# Redesigning a nanobody against a bacterial toxin

The target, a bacterial toxin: MSDYRLIISPAARNDLKDIYQFGLRNWGASQSLRYLENLKERFWALTEQPLIGIERFELLPGMRSLPVESHIVFYQVRSKQIEIIRVLHGRQDPNRHIIK

The starting nanobody, numbered sequentially along its chain: QVQLQESGGGLVQAGGSLRLSCTYSGQTLSNYDAGWFRQAPGKERETVATIRLRGRIPQYADAVKGRFTISRDNAKDTVYLEMNSLKPEDTAVYYCASSNVLQFLYGELNWGQGTQVTVSS

Here is the predicted structure of the unmutated complex.
């Protein structure tokens, strides 16, 4: 098994709920669920390759980002743990949305 | 609402084999990630094997790697656990569990009732 545990922060869960609701209104259920499935699979891929994202040490220690579709996944790598911190639209400013 | 029903547990001698089945009803398996978990007396429930919806390589706990095989048959809405070279320490109640992407979003799992596996020495 992967050595890394996947954790989704409360803020990231809210981001995902907002993404689902936006997609439901604008694309319908089928595409919205497919989009969430793609995000979920990328989260699990991070547990296999934790360092694949771009280093974002200016935001938080151990922070990395990975673009997925129209969003950027911000995550922290810790001992045996990947924590998804935020899932922000590519047009959003991470400095305004990530609590340091 | 999906319901899960395990079958195939029982008593087996060490070195033997069992095949567990988990049948889905109410919804199709094709929308779910699936896994097998186990709980031995006095111990916490632990992951045994998982298989994700997107058809990626199954994941196994170190203790069962090379001996157990998880598979899914979406046409029959069934997930299997083939258990070979069984050891007394494999004795536990085995549970199947699943989640779709919305349940993943909320950190939720569907659980079966469990099936007892007892491996005698």
């Amino acid at each position: 098994m992967s050595d890394y545990r996947l954790i989704i922060s409360p803020a990231a869960r809210n981001d995902l709920k907002d993404i689902y609701q936006f997609g439901l209104r604008n694309w319908g259920a089928s595409q919205s669920l497919r989009y969430l499935e793609n995000l979920k699979e990328r989260f699990w891929a991070l547990t296999e390759q934790p360092l694949i994202g771009i280093e974002r040490f200016e935001l938080l220690p151990g922070m990395r980002s990975l673009p997925v579709e129209s969003h950027i996944v911000f995550y922290q790598v810790r001992s045996k743990q990947i924590e998804i911190i935020r899932v922000l639209h590519g047009r959003q400013d991470p400095n305004r949305h990530i609590i340091k | 609402q999906v319901q899960l029903q395990e079958s195939g547990g029982g008593l087996v001698q060490a070195g033997g084999s069992l095949r567990l089945s988990c049948t889905y009803s109410g919804q199709t398996l094709s929308n779910y990630d699936a896994g097998w978990f186990r709980q031995a007396p006095g111990k916490e429930r632990e992951t045994v094997a998982t298989i994700r919806l997107r058809g990626r390589i199954p994941q196994y706990a170190d203790a069962v790697k090379g001996r157990f095989t998880i598979s899914r048959d979406n046409a029959k809405d069934t997930v299997y656990l083939e258990m070979n070279s069984l050891k007394p320490e494999d004795t536990a109640v085995y549970y199947c569990a699943s989640s779709n992407v919305l349940q993943f979003l909320y950190g939720e799992l569907n659980w079966g009732q469990g099936t007892q596996v007892t491996v005698s020495s």

All structures and outcomes here come from computed predictions, not from measurements.

## 1. R54K

Problem. In the starting design, the first parent, R54 of the binder's CDR2 loop rests against target E37 and E41. What does R54K do?

Solution. The replacement is predicted to be neutral, and the parent stays. K54 touches the same glutamates, so either long, positive side chain seems to suit this acidic patch.

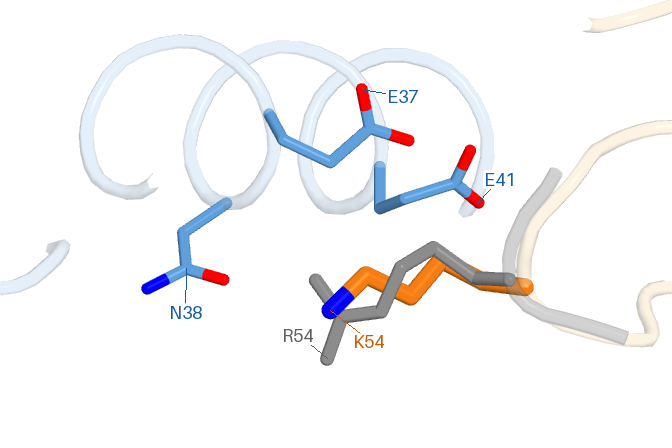
R54K near target E37, N38 and E41, with the old side chain gray, the new one orange and target residues blue. Here and below, any dashes link polar atoms that lie close in one sampled model; a bond that most other predictions lack is treated as absent in the text.

## 2. R54K/F104H

Problem. Binder F104, in CDR3, sits among target L6, I8, K40, F43 and W44 and makes a backbone hydrogen bond to R13. Binder R54 touches target E37 and E41. How does R54K/F104H fare?

Solution. It is predicted to be strongly deleterious, and no reliable bound arrangement emerges. Since R54K alone is neutral, F104H is the likely cause. Histidine, smaller and more polar, probably suits this largely hydrophobic pocket poorly.

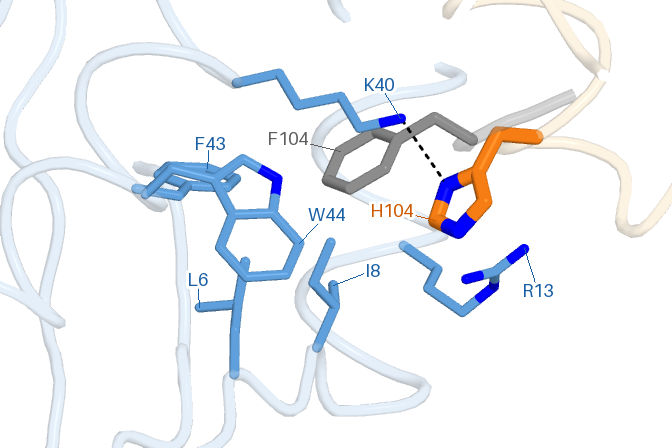
F104H with target L6, I8, R13, K40, F43 and W44.

## 3. R56T/L102Y/G107L

Problem. Binder R56 forms a salt bridge with target E41, L102 lies against target Y20 and L33, and G107 grazes target R13. What follows from R56T/L102Y/G107L?

Solution. The variant comes out far behind in the prediction and cannot be placed confidently on the toxin. Lost charge pairing or extra bulk in CDR3 could be responsible, but the replacements cannot be judged separately.

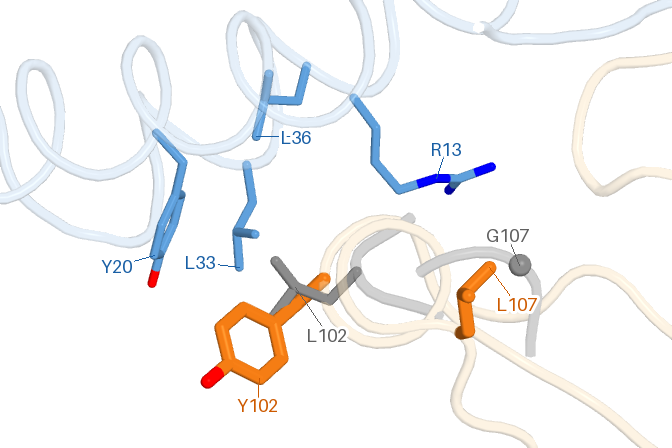
L102Y and G107L with target R13, Y20, L33 and L36.

## 4. R54S/F104G/L105A

Problem. Binder R54 meets target E37 and E41, and F104 fills the pocket. Its neighbor L105 touches target L16 and K17, with a backbone hydrogen bond to R13. What is the effect of R54S/F104G/L105A?

Solution. The predicted effect is strongly negative, with no dependable model of the complex. Glycine and alanine plausibly leave too little nonpolar surface to bury, though R54S may contribute.

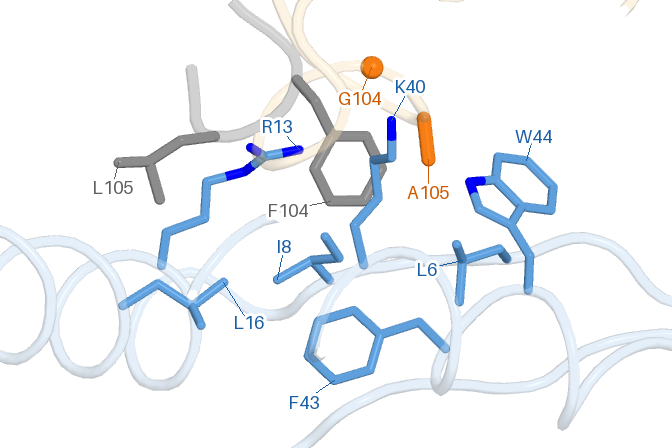
F104G and L105A, laid onto the parent's pose, with target L6, I8, R13, L16, K40, F43 and W44.

## 5. F104W

Problem. Binder F104 contacts target L6, I8, K40, F43 and W44. How does F104W compare?

Solution. It is predicted to improve binding and becomes the parent. W104 keeps target I8, K40, F43 and the backbone bond to R13, while trading L6 and W44 for L16. Binder V101 gains contact with target E37, and binder L102 loses target L33. The larger indole ring probably fills the pocket more fully while preserving its hydrophobic character.

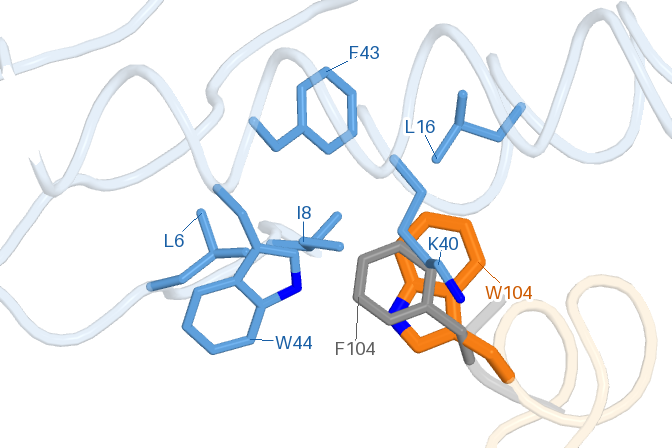
F104W with target L6, I8, L16, K40, F43 and W44.

## 6. R52K/L105R

Problem. Binder R52 forms a salt bridge with target E41 and leans on W44. Binder L105 meets target R13, L16 and K17. What does R52K/L105R do?

Solution. The calculation strongly disfavors it and yields no trustworthy pose. Arginine at 105 would bring positive charge to a nonpolar contact flanked by target R13 and K17, a plausible mismatch, although R52K may also matter.

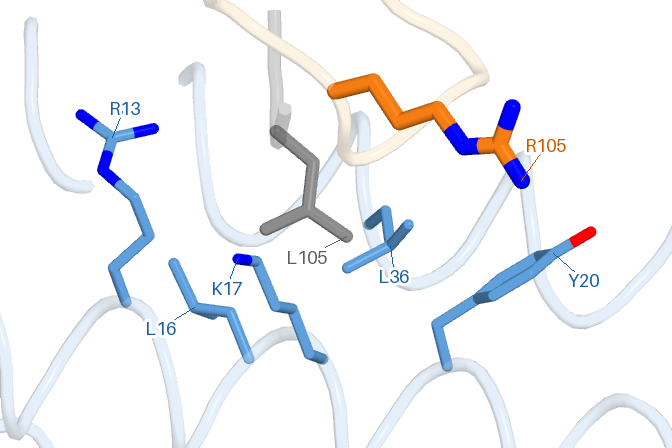
L105R, laid onto the parent's pose, with target R13, L16, K17, Y20 and L36.

## 7. R52K/Y106N

Problem. Binder Y106 lies along target K17, while binder R52 engages target E41 and W44. How does R52K/Y106N fare?

Solution. It is predicted to impair binding greatly. K52 keeps target W44 but loses the salt bridge, and N106 hardly reaches target K17. Nearby contacts rearrange, including a new salt bridge from binder R56 to target E48. Losing the aromatic ring against lysine's hydrocarbon stem may be costly, but neither replacement is tested alone.

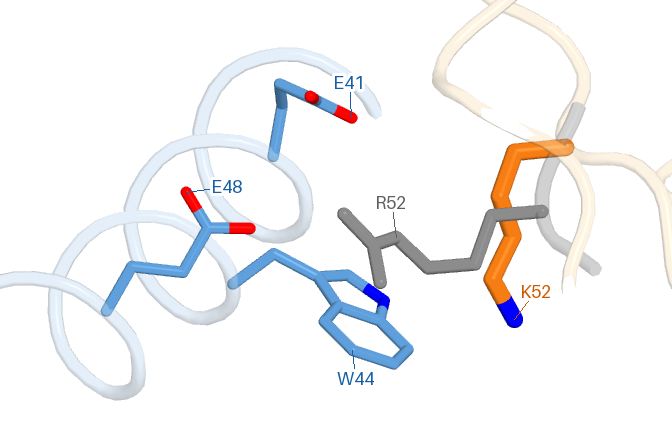
R52K with target E41, W44 and E48.

## 8. P58L/G107Q

Problem. Binder P58, in CDR2, has no consistent contact with the toxin, and G107 only brushes target R13. What follows from P58L/G107Q?

Solution. The pair is predicted to be beneficial and is carried forward. L58 reaches target W44, and Q107 settles against target R13. Binder R52 gains a salt bridge to target E37 but also nears the positive K40, while binder R54 loses target E37. Added packing on either side of the pocket may explain the gain.

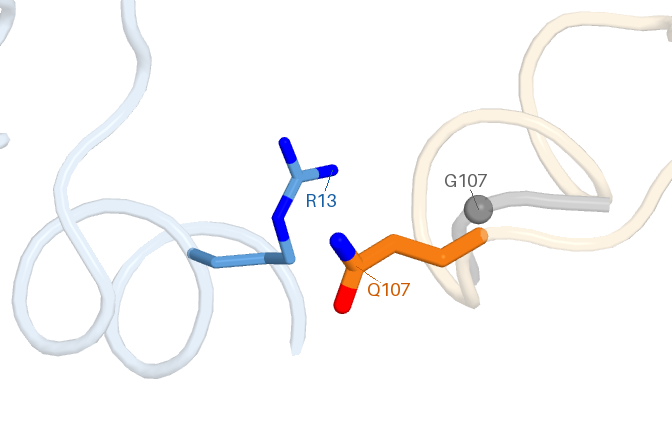
G107Q with target R13.

## 9. W104T

Problem. Binder W104 nestles among target I8, L16, K40 and F43, its backbone bonded to R13. What is the effect of W104T?

Solution. The variant falls far behind in the prediction. T104 makes a hydrogen bond to target K40, but the pocket packing disappears, as do the backbone bonds from binder positions 104 and 105 to target R13. This single replacement suggests that the large ring both fills the pocket and holds the loop in place.

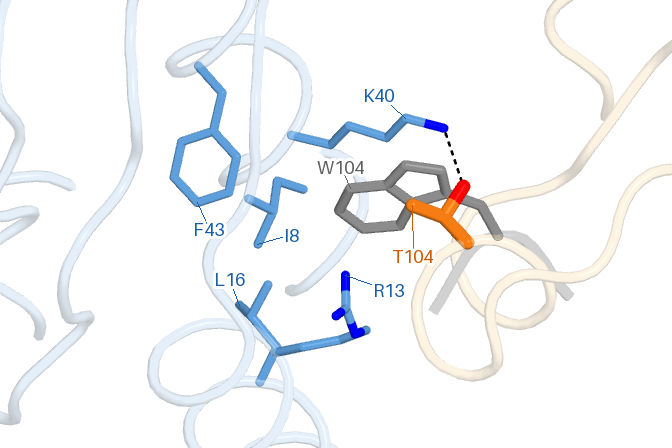
W104T with target I8, R13, L16, K40 and F43.

## 10. W104D/L105W

Problem. Binder W104 occupies the pocket, and L105 lies against target L16 and K17. How does W104D/L105W compare?

Solution. The predicted effect is large and negative, and the binder's placement is uncertain. Burying aspartate in a hydrophobic site is probably expensive, and a tryptophan one position along does not appear to compensate.

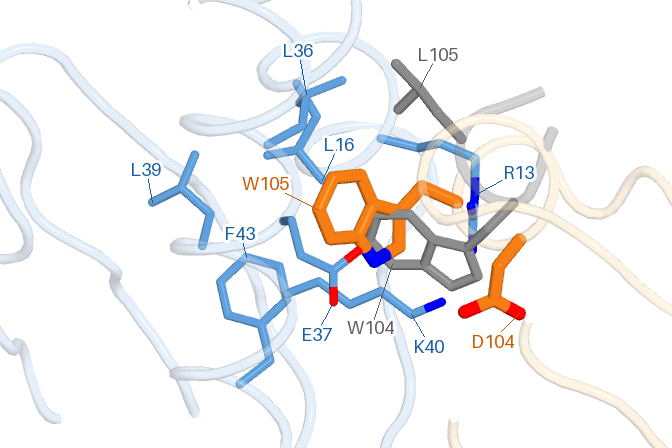
W104D and L105W, laid onto the parent's pose, with target R13, L16, L36, E37, L39, K40 and F43.

## 11. N100S

Problem. Binder N100, in CDR3, makes no lasting contact with the toxin. What does N100S do?

Solution. It is predicted to be neutral and is not kept. S100 also stays clear of the target, which probably explains why exchanging these small polar residues matters little.

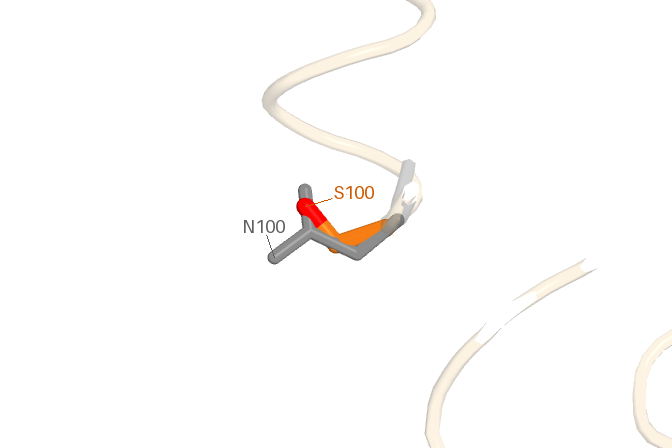
N100S, with no target residue close enough to draw.

## 12. L58F/L102W/Q107W

Problem. In the current parent, L58 touches target W44, L102 touches target Y20 and L33, and Q107 touches target R13. How does L58F/L102W/Q107W fare?

Solution. It is heavily disfavored by the calculation, and the binder shifts. F58 loses steady contact, W102 meets target K17, Y20 and L36, and W107 meets target L6 and W44. Binder W104 loses target L16 and its backbone bond to R13. Together, the bulky rings seem to make new contacts at the cost of the loop's original fit.

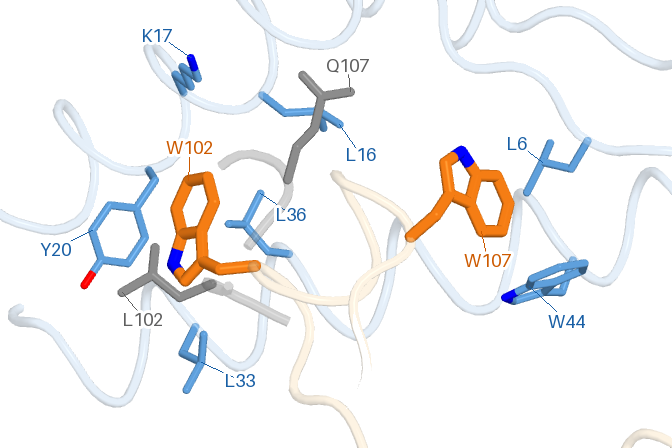
L102W and Q107W with target L6, L16, K17, Y20, L33, L36 and W44.

## 13. R52S/W104Q

Problem. Binder R52 now pairs with target E37 and E41 and rests on K40 and W44. Binder W104 fills the pocket. What follows from R52S/W104Q?

Solution. This variant is predicted to be highly deleterious. The binder moves, S52 has no stable partner, and Q104 only hydrogen-bonds to target K40. Binder I57 takes over from L58 at target W44, and target R13 loses its bond to binder L105 and its packing with Q107. The resemblance to W104T suggests that the emptied pocket accounts for much of this.

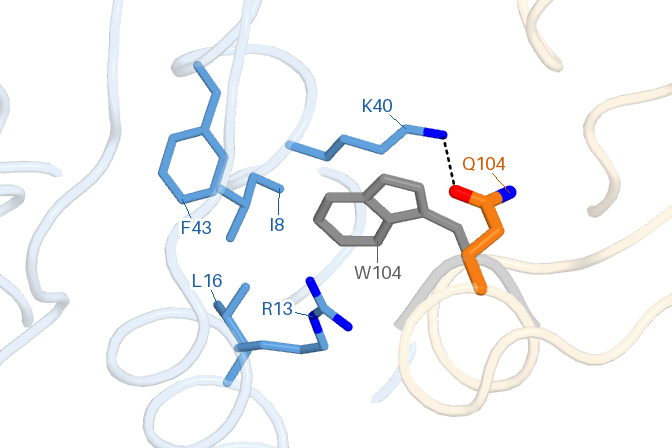
W104Q with target I8, R13, L16, K40 and F43.

## 14. S99Q/Q107G

Problem. Binder S99 has no regular target contact, whereas Q107 lies against target R13. What is the effect of S99Q/Q107G?

Solution. It comes out level in the prediction, so the parent stays. Q99 just grazes target K40, and G107 gives up the R13 contact. That contact may be dispensable, hinting that P58L mattered more in variant 8, unless Q99 compensates here.

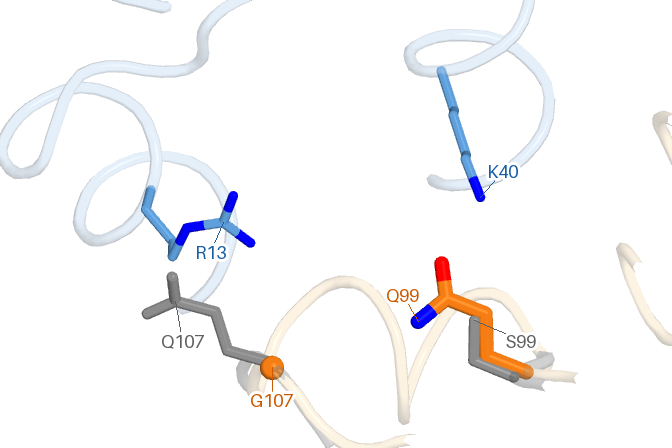
S99Q and Q107G with target R13 and K40.

## 15. L53H/W104Y/Y106E

Problem. Binder L53 brushes target E37, W104 sits in the pocket, and Y106 rests on target K17. How does L53H/W104Y/Y106E compare?

Solution. It is predicted to impair binding severely, with no credible pose to supply contacts. Tyrosine's hydroxyl may be unwelcome in the pocket, or the ring at 106 may be missed, but neither explanation is isolated.

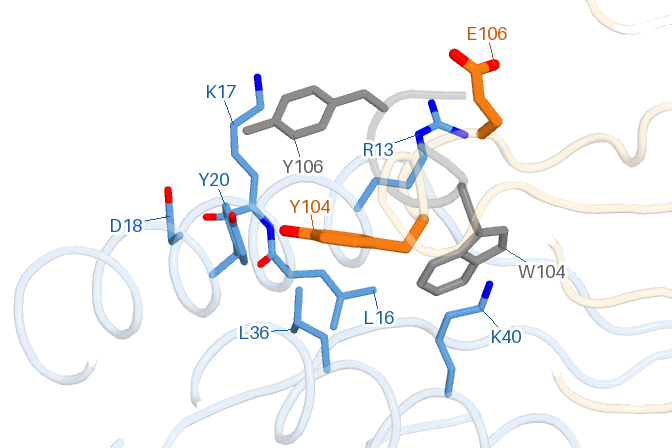
W104Y and Y106E with target R13, L16, K17, D18, Y20, L36 and K40.

## 16. R52Y/R56Q

Problem. Binder R52 forms salt bridges with target E37 and E41, and binder R56 now pairs with target E48. What does R52Y/R56Q do?

Solution. The predicted effect is neutral, and the parent is retained. Y52 hydrogen-bonds to target E37 and lies against K40 and E41, while Q56 has no persistent contact. These salt bridges appear replaceable, perhaps because exposed charge pairs contribute little in water and tyrosine offers contacts of its own.

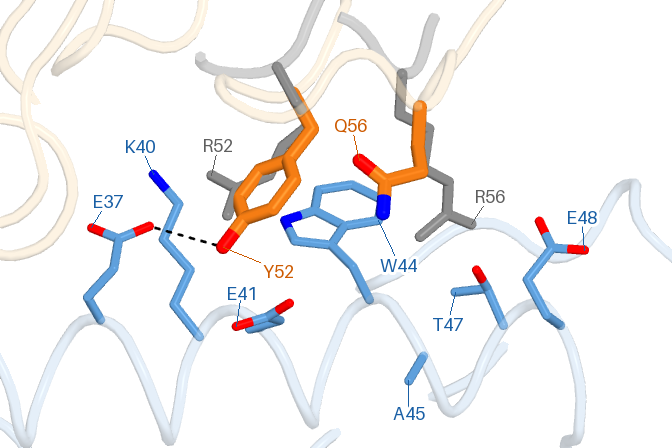
R52Y and R56Q with target E37, K40, E41, W44, A45, T47 and E48.

## 17. L53Y/W104Y/L105E

Problem. Binder L53 lightly touches target E37, W104 fills the pocket, and L105 meets target R13, L16 and K17. How does L53Y/W104Y/L105E fare?

Solution. The calculation strongly disfavors it and leaves the binding mode unresolved. Glutamate at 105 probably sacrifices nonpolar packing despite the positive residues nearby. W104Y, shared with variant 15, is also a suspect.

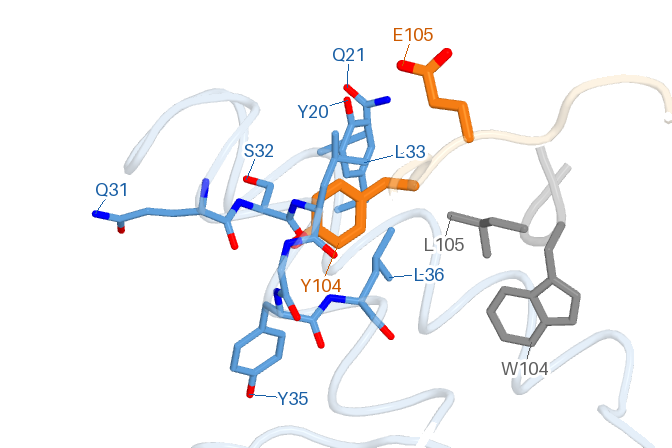
W104Y and L105E, laid onto the parent's pose, with target Y20, Q21, Q31, S32, L33, R34, Y35 and L36.

## 18. S30K/L53H/G55S

Problem. Binder S30, in CDR1, and G55, in CDR2, lack steady target contacts, and L53 skims target E37. What follows from S30K/L53H/G55S?

Solution. The variant comes out ahead in the prediction and becomes the parent. H53 rests on target E37 and hydrogen-bonds to it, S55 bonds to target E41 through both backbone and side chain, and K30 stays uninvolved. Binder R54 gains target E37 and N38, and I57 gains target W44. Binder R52 loses its salt bridges but also its closeness to the charge of target K40. Hydrogen bonding to the glutamates plausibly drives the gain, though no single replacement can be credited.

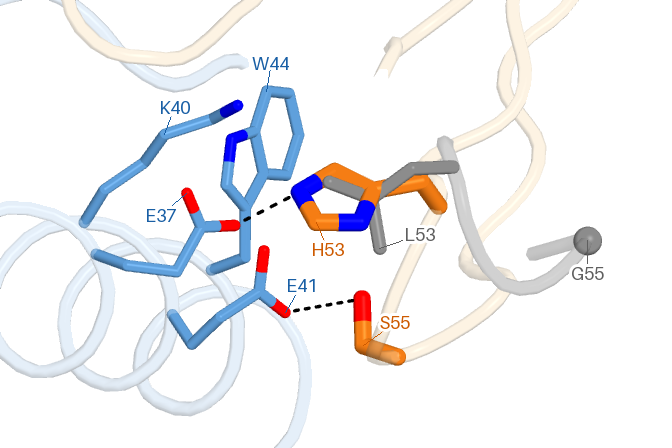
L53H and G55S with target E37, K40, E41 and W44.

## What this target wants from a binder

The best design is variant 18, which carries S30K/L53H/G55S/P58L/F104W/G107Q. It comes out far ahead of the start in the prediction, with a confidently modelled interface.

Its sequence: QVQLQESGGGLVQAGGSLRLSCTYSGQTLKNYDAGWFRQAPGKERETVATIRHRSRILQYADAVKGRFTISRDNAKDTVYLEMNSLKPEDTAVYYCASSNVLQWLYQELNWGQGTQVTVSS

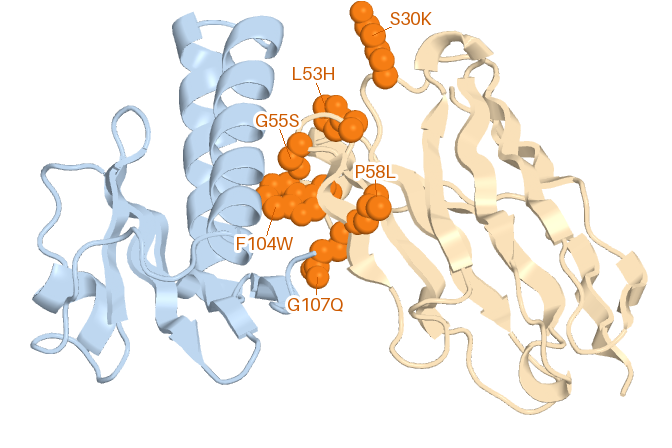
The final complex, with the target pale blue, the binder pale orange and side chains that differ from the start as orange spheres.

Above all, the predictions favor a large hydrophobic aromatic at binder position 104, with tryptophan ahead of phenylalanine, in the pocket formed by target I8, L16, L36, K40 and F43. Backbone bonds from binder 104 and 105 to target R13 accompany this fit. Around it, the favored designs keep nonpolar L102 and L105 against the target helices bearing L16, Y20, L33 and L36, and aromatic Y106 against target K17, although these positions change only in combinations.

In CDR2, the predictions favor hydrogen-bond donors at 53 and 55 facing target E37 and E41, and nonpolar side chains at 57 and 58 near target W44. The salt bridges from binder 52 and 56 appear optional, and R54K and N100S make little predicted difference.

The calculations argue against small, polar or charged residues at 104, and against combinations that shrink or charge 105, remove the ring at 106, or add bulk at both 102 and 107.